Antibody Fv variants against an Arthrobacter STAS/SEC14 domain-containing protein

The target was the STAS/SEC14 domain-containing protein from Arthrobacter: MAPDGHIVLVLPPGEVVTGTMAAAANDEVGRLAGIRKMPMLLVLTGVEAVTRSARTVFSSAQSLAAVAVLGMTPVDRVIANFLLGGTVQPCPTRYFSSEQEALGWLKRKSVA

The starting Fv, numbered sequentially along each of VH and VL, was: VH: QVQLQESGPGLVKPSQTLSLTCSFSGFSLSLSYQSFGWIRQPSGKGLEWLAYIHWNGIKGYNPSLKSRLTISKDTSKNQVSLKITSVTAADTAVYFCARILFNSFDYWGQGTLVTVSS VL: DIQMTQSTSSLSASVGDRVTITCRASQRIDEQLAWYQQKPGKAVKLLIYYGDELQSGVPSRFSGSGSGTDYTLTISSLQQEDFATYFCQQGQSVPWTFGQGTKLEIK

All structures and changes in binding were computed, and none was checked by experiment.

1. The first edit, VH Y52T, replaced a CDR-H2 tyrosine that lay against target Gly86 and hydrogen-bonded to its backbone. The predicted outcome was a loss of binding. The variant could not be placed reliably, but threonine was probably too short to reach this target loop.

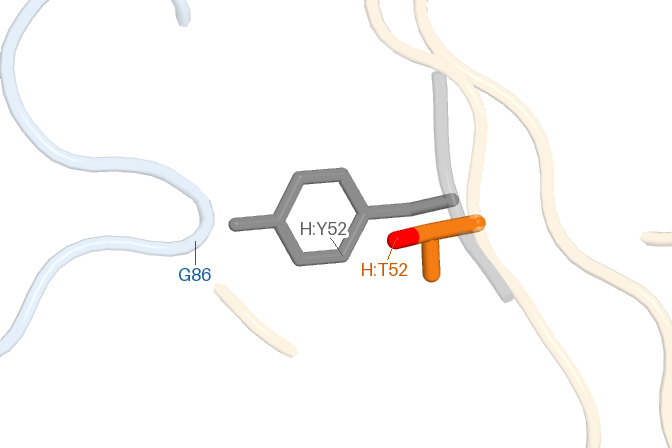
VH Y52T near target Gly86, with the old side chain in gray, the new one in orange and the target residue in blue. Dashes in these pictures mark polar contacts in a single prediction; some don't hold up in repeat predictions, and the text doesn't count them.

2. VL Y50N and E53N altered CDR-L2, where Tyr50 rested on target Arg94 and Tyr95 and bonded to the latter's backbone, and VL Glu53 formed a salt bridge with target Arg94. With these edits, modelled affinity fell. No dependable structure emerged, and the missing ring, the missing charge or both could have been responsible.

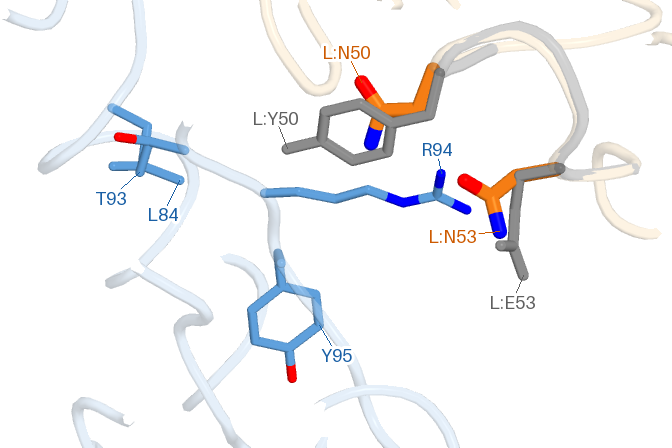
VL Y50N and E53N, overlaid on the earlier design's pose, near target Arg94 and Tyr95.

3. VH S30L was paired with VH N56D. Ser30 had no stable target contact, while Asn56 touched target Phe82 and hydrogen-bonded through its backbone to target Arg52. Predicted binding rose, and this variant became the current lead. VH Asp56 stayed against Phe82 and formed a salt bridge with target Arg55, VH Leu30 found no consistent partner, and VH Ile58 lost contact with Phe82. Charge pairing was the likelier cause, although neither edit was tested alone.

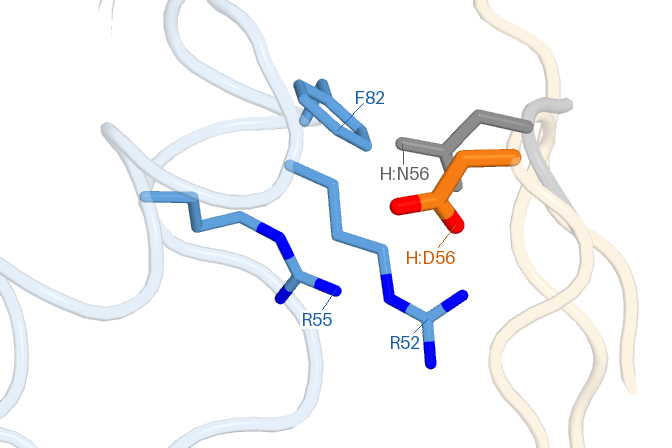
VH N56D with target Arg52, Arg55 and Phe82.

4. VH I58E put an acid in place of a CDR-H2 isoleucine that leaned on target Arg52. The computed verdict was essentially unchanged binding, and the edit was not kept. VH Glu58 formed a salt bridge with target Arg55, which may only have offset the lost packing.

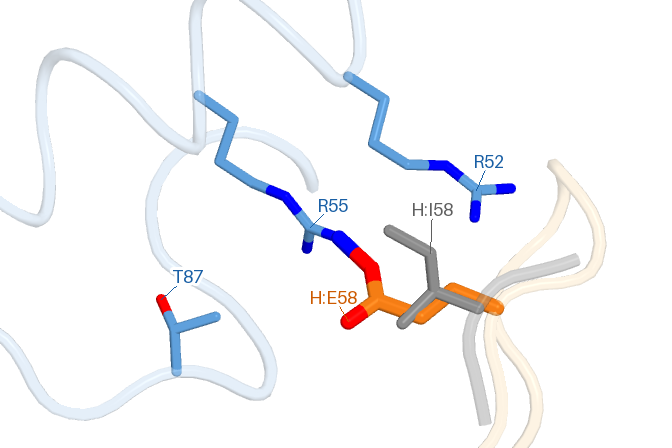
VH I58E with target Arg52, Arg55 and Thr87.

5. VH H54Y and I58D came together. His54 touched target Gly85 and bonded to its backbone, while VH Ile58 still lay on target Arg52. The predicted outcome was a gain in binding, and both edits entered the current lead. VH Tyr54 spanned target Phe82 and Gly85 and bonded to the Gly86 backbone, a bond that VH Tyr52 lost in this model. VH Asp58 paired with target Arg55. Since glutamate had made that bridge without benefit, the larger ring was a plausible contributor, though the shorter acid might also have helped.

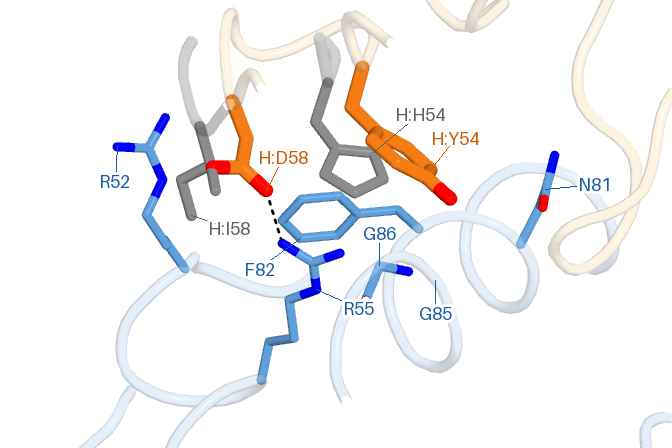
VH H54Y and I58D with target Arg52, Arg55, Phe82, Gly85 and Gly86.

6. VL Q92N and S93G shortened CDR-L3 residues that only grazed target Val88 and, in the case of VL Gln92, target Gln89. Modelled affinity held steady, and the current lead was retained. Both new residues brushed Val88, and VL Asn92 also skimmed target Thr87. Such marginal contacts probably contributed little before or after.

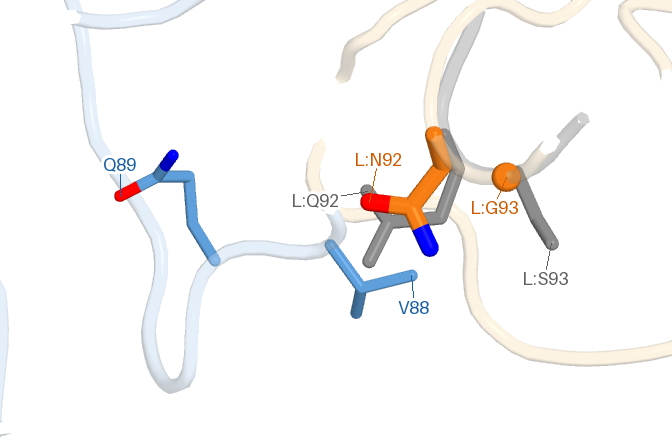
VL Q92N and S93G with target Val88 and Gln89.

7. VL Y50W and D52Q changed the tyrosine that lay on target Arg94 and bonded to the Tyr95 backbone, and an aspartate salt-bridged to Arg94. Predicted binding dropped sharply. VL Trp50 met both target residues without the hydrogen bond, and VL Gln52 scarcely reached Arg94. VL Glu53 gained packing against Arg94, but VH Trp55 left target Phe82 and VL Glu31 lost its hydrogen bond to target Trp105. Added bulk apparently could not replace the polar interactions.

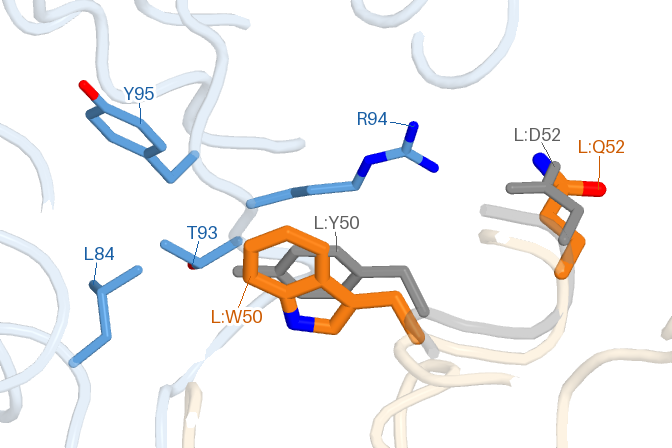
VL Y50W and D52Q with target Leu84, Thr93, Arg94 and Tyr95.

8. VL Y50Q replaced the same tyrosine at target Arg94 and Tyr95, while VL Q92F replaced the glutamine at the fringe of target Val88 and Gln89. The computed verdict was reduced binding. VL Gln50 preserved both the packing and the backbone bond, and VL Phe92 settled against target Val88, so the contacts did not explain the decline.

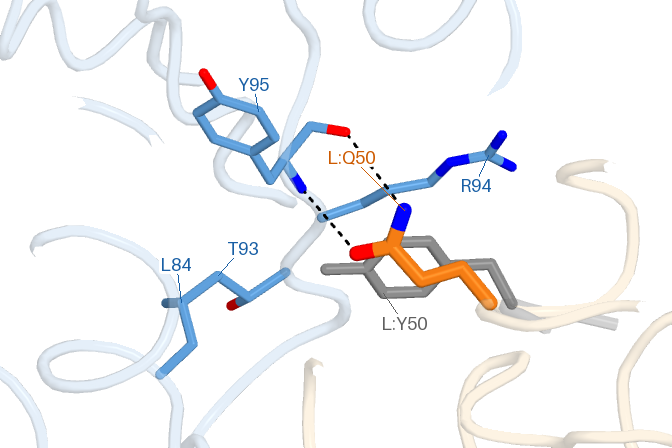
VL Y50Q with target Leu84, Thr93, Arg94 and Tyr95.

9. VH G57Q was combined with VL Y49E. The CDR-H2 glycine lightly touched target Arg52, and the framework tyrosine hydrogen-bonded to target Arg77. The predicted outcome was a large loss of binding, with no trustworthy pose. Despite its complementary charge, glutamate may have fallen short of Arg77, or CDR-H2 may have needed the backbone freedom of glycine.

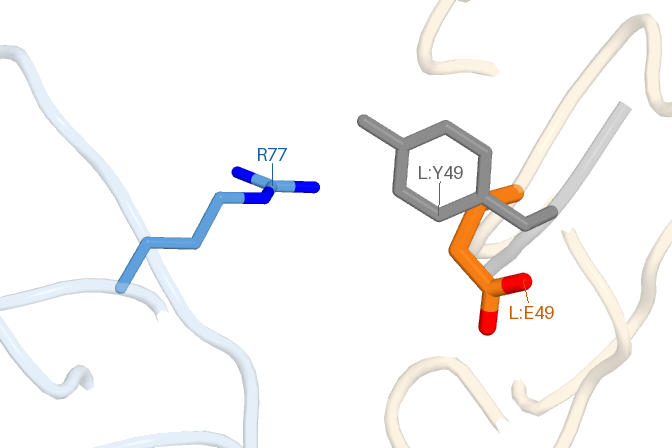
VL Y49E with target Arg77.

10. VH L30T and F102E made two hydrophobic positions polar. Leu30 by now contacted target Pro74 and Val75. VH Phe102, in CDR-H3, sat among target Arg77, Ala80, Asn81, Leu84 and Tyr95, with its backbone bonded to Asn81. Modelled affinity fell steeply. The new contacts were uncertain, but a charge in the largely nonpolar surroundings of the ring was probably costly, and the loss of leucine may have added to this.

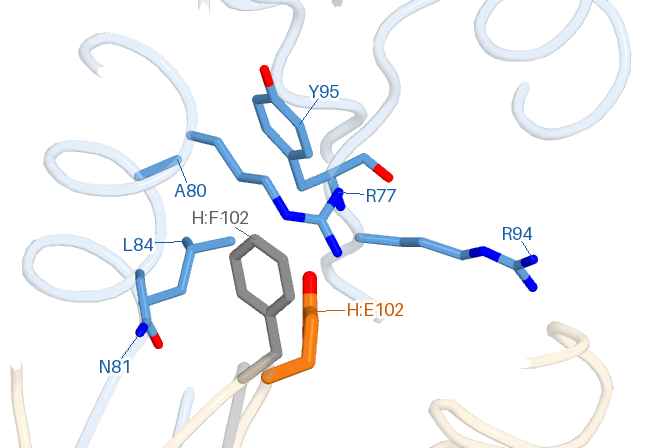
VH F102E, overlaid on the earlier design's pose, with target Arg77, Ala80, Asn81, Leu84 and Tyr95.

11. VH L101D and F102S replaced a leucine in faint contact with target Arg77 and Asn81, along with the phenylalanine lodged between that helix and target Tyr95. Predicted binding dropped greatly, and the variant had no reliable placement. Serine presumably left the ring's site unfilled, although the effect of the aspartate could not be separated.

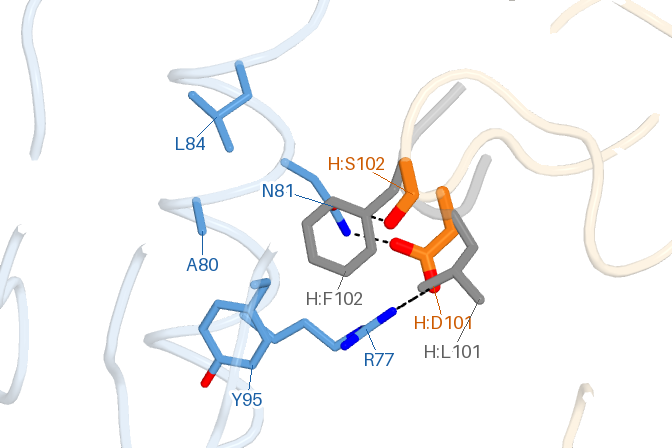
VH L101D and F102S with target Arg77, Ala80, Asn81, Leu84 and Tyr95.

12. VH S35I enlarged a CDR-H1 serine that had no lasting contact with the target. The computed verdict was improved binding, and the edit joined the current lead. VH Ile35 reached target Asn81. VH Leu29 also gained contact with target Pro74 and Val78, and VH Leu30 with target Ile79, whereas VH Trp55 and Asp56 left target Phe82 and VH Tyr54 lost its bond to target Gly86. The larger nonpolar side chain may have filled a gap and seated CDR-H1 more closely along the helix, outweighing those losses.

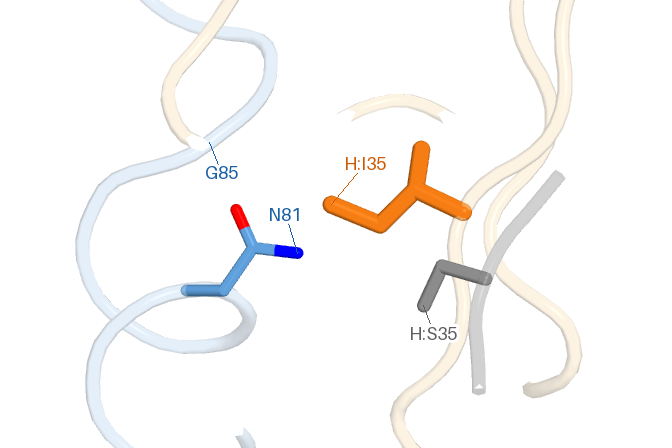
VH S35I with target Asn81 and Gly85.

13. VH L101G removed a side chain now resting on target Arg77, and VL Y50K replaced the tyrosine at target Arg94 and Tyr95. The predicted outcome was a large loss of binding, and the contacts could not be assigned with confidence. Lysine may have been repelled by Arg94, while glycine could have cost packing and loosened CDR-H3.

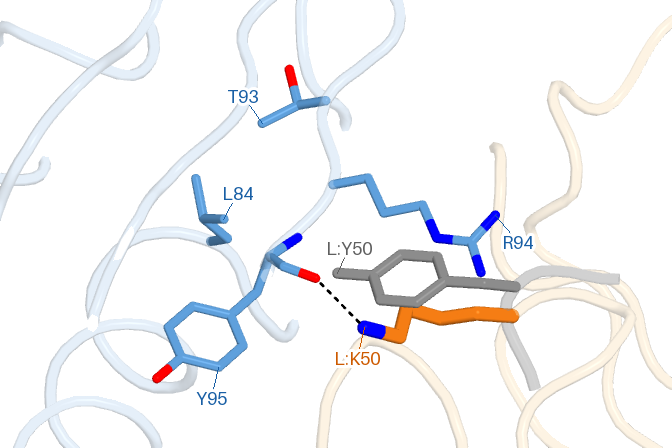
VL Y50K with target Leu84, Thr93, Arg94 and Tyr95.

14. VH F102Q changed only the phenylalanine held by target Arg77, Ala80, Asn81, Leu84 and Tyr95. Modelled affinity fell sharply, and no convincing pose was obtained. Because a neutral polar residue was sufficient for this loss, the hydrophobic ring itself seemed to matter, in agreement with the glutamate and serine variants.

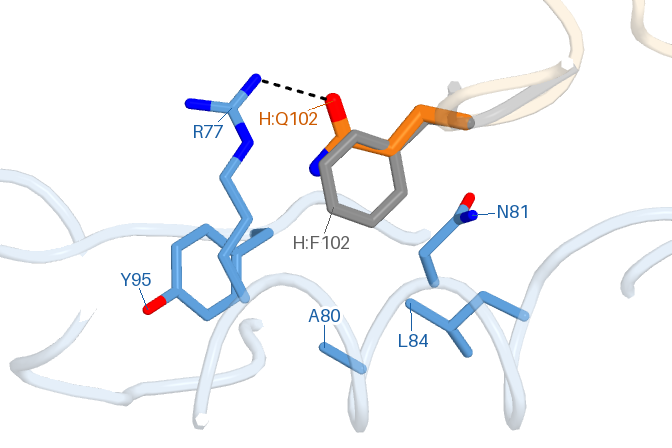
VH F102Q with target Arg77, Ala80, Asn81, Leu84 and Tyr95.

15. VL E31D shortened a CDR-L1 acid that hydrogen-bonded to target Trp105 and formed a salt bridge with target Lys109. Predicted binding stayed level, and the edit was not carried forward. VL Asp31 kept both interactions, suggesting that a carboxylate at either length could serve.

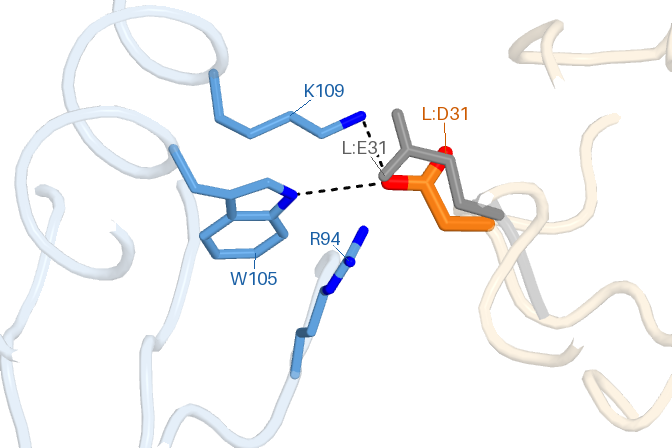
VL E31D with target Arg94, Trp105 and Lys109.

The highest-ranked variant was that of trial 12, carrying VH S30L, S35I, H54Y, N56D and I58D with VL unchanged: VH: QVQLQESGPGLVKPSQTLSLTCSFSGFSLLLSYQIFGWIRQPSGKGLEWLAYIYWDGDKGYNPSLKSRLTISKDTSKNQVSLKITSVTAADTAVYFCARILFNSFDYWGQGTLVTVSS VL: DIQMTQSTSSLSASVGDRVTITCRASQRIDEQLAWYQQKPGKAVKLLIYYGDELQSGVPSRFSGSGSGTDYTLTISSLQQEDFATYFCQQGQSVPWTFGQGTKLEIK

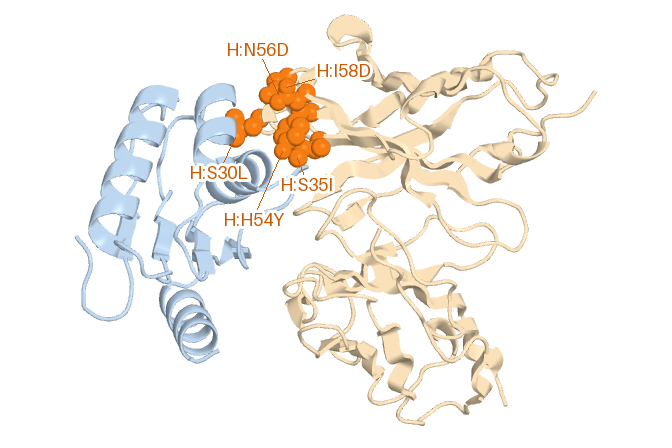
The final complex, with the target in pale blue, the binder in pale orange and the side chains that differ from the start as orange spheres.

This design was predicted to bind far better than the start, and its interface was modelled with moderate confidence. The predictions favored hydrophobic side chains along the target helix from Pro74 to Leu84, most clearly the ring of VH Phe102 and the aliphatic VH Ile35, with VH Leu29, Leu30, Tyr33 and Leu101 packed alongside. At target Phe82, Gly85 and Gly86 they favored tyrosines at VH 52 and 54, which combined packing with hydrogen bonds to the target backbone.

Elsewhere, the favored design met the target's positive charges with acids: VH Asp56 and Asp58 at target Arg52 and Arg55, VL Asp52 and Glu53 at target Arg94, and a carboxylate at VL 31 for target Lys109. An added salt bridge was not in itself a predicted gain, however. VL Tyr49 and Tyr50 appeared worth keeping, although they were only ever changed alongside other residues. The predictions argued against shortening VH Tyr52, against stripping the tyrosine and acids from around target Arg94, and above all against a polar or charged residue in place of VH Phe102.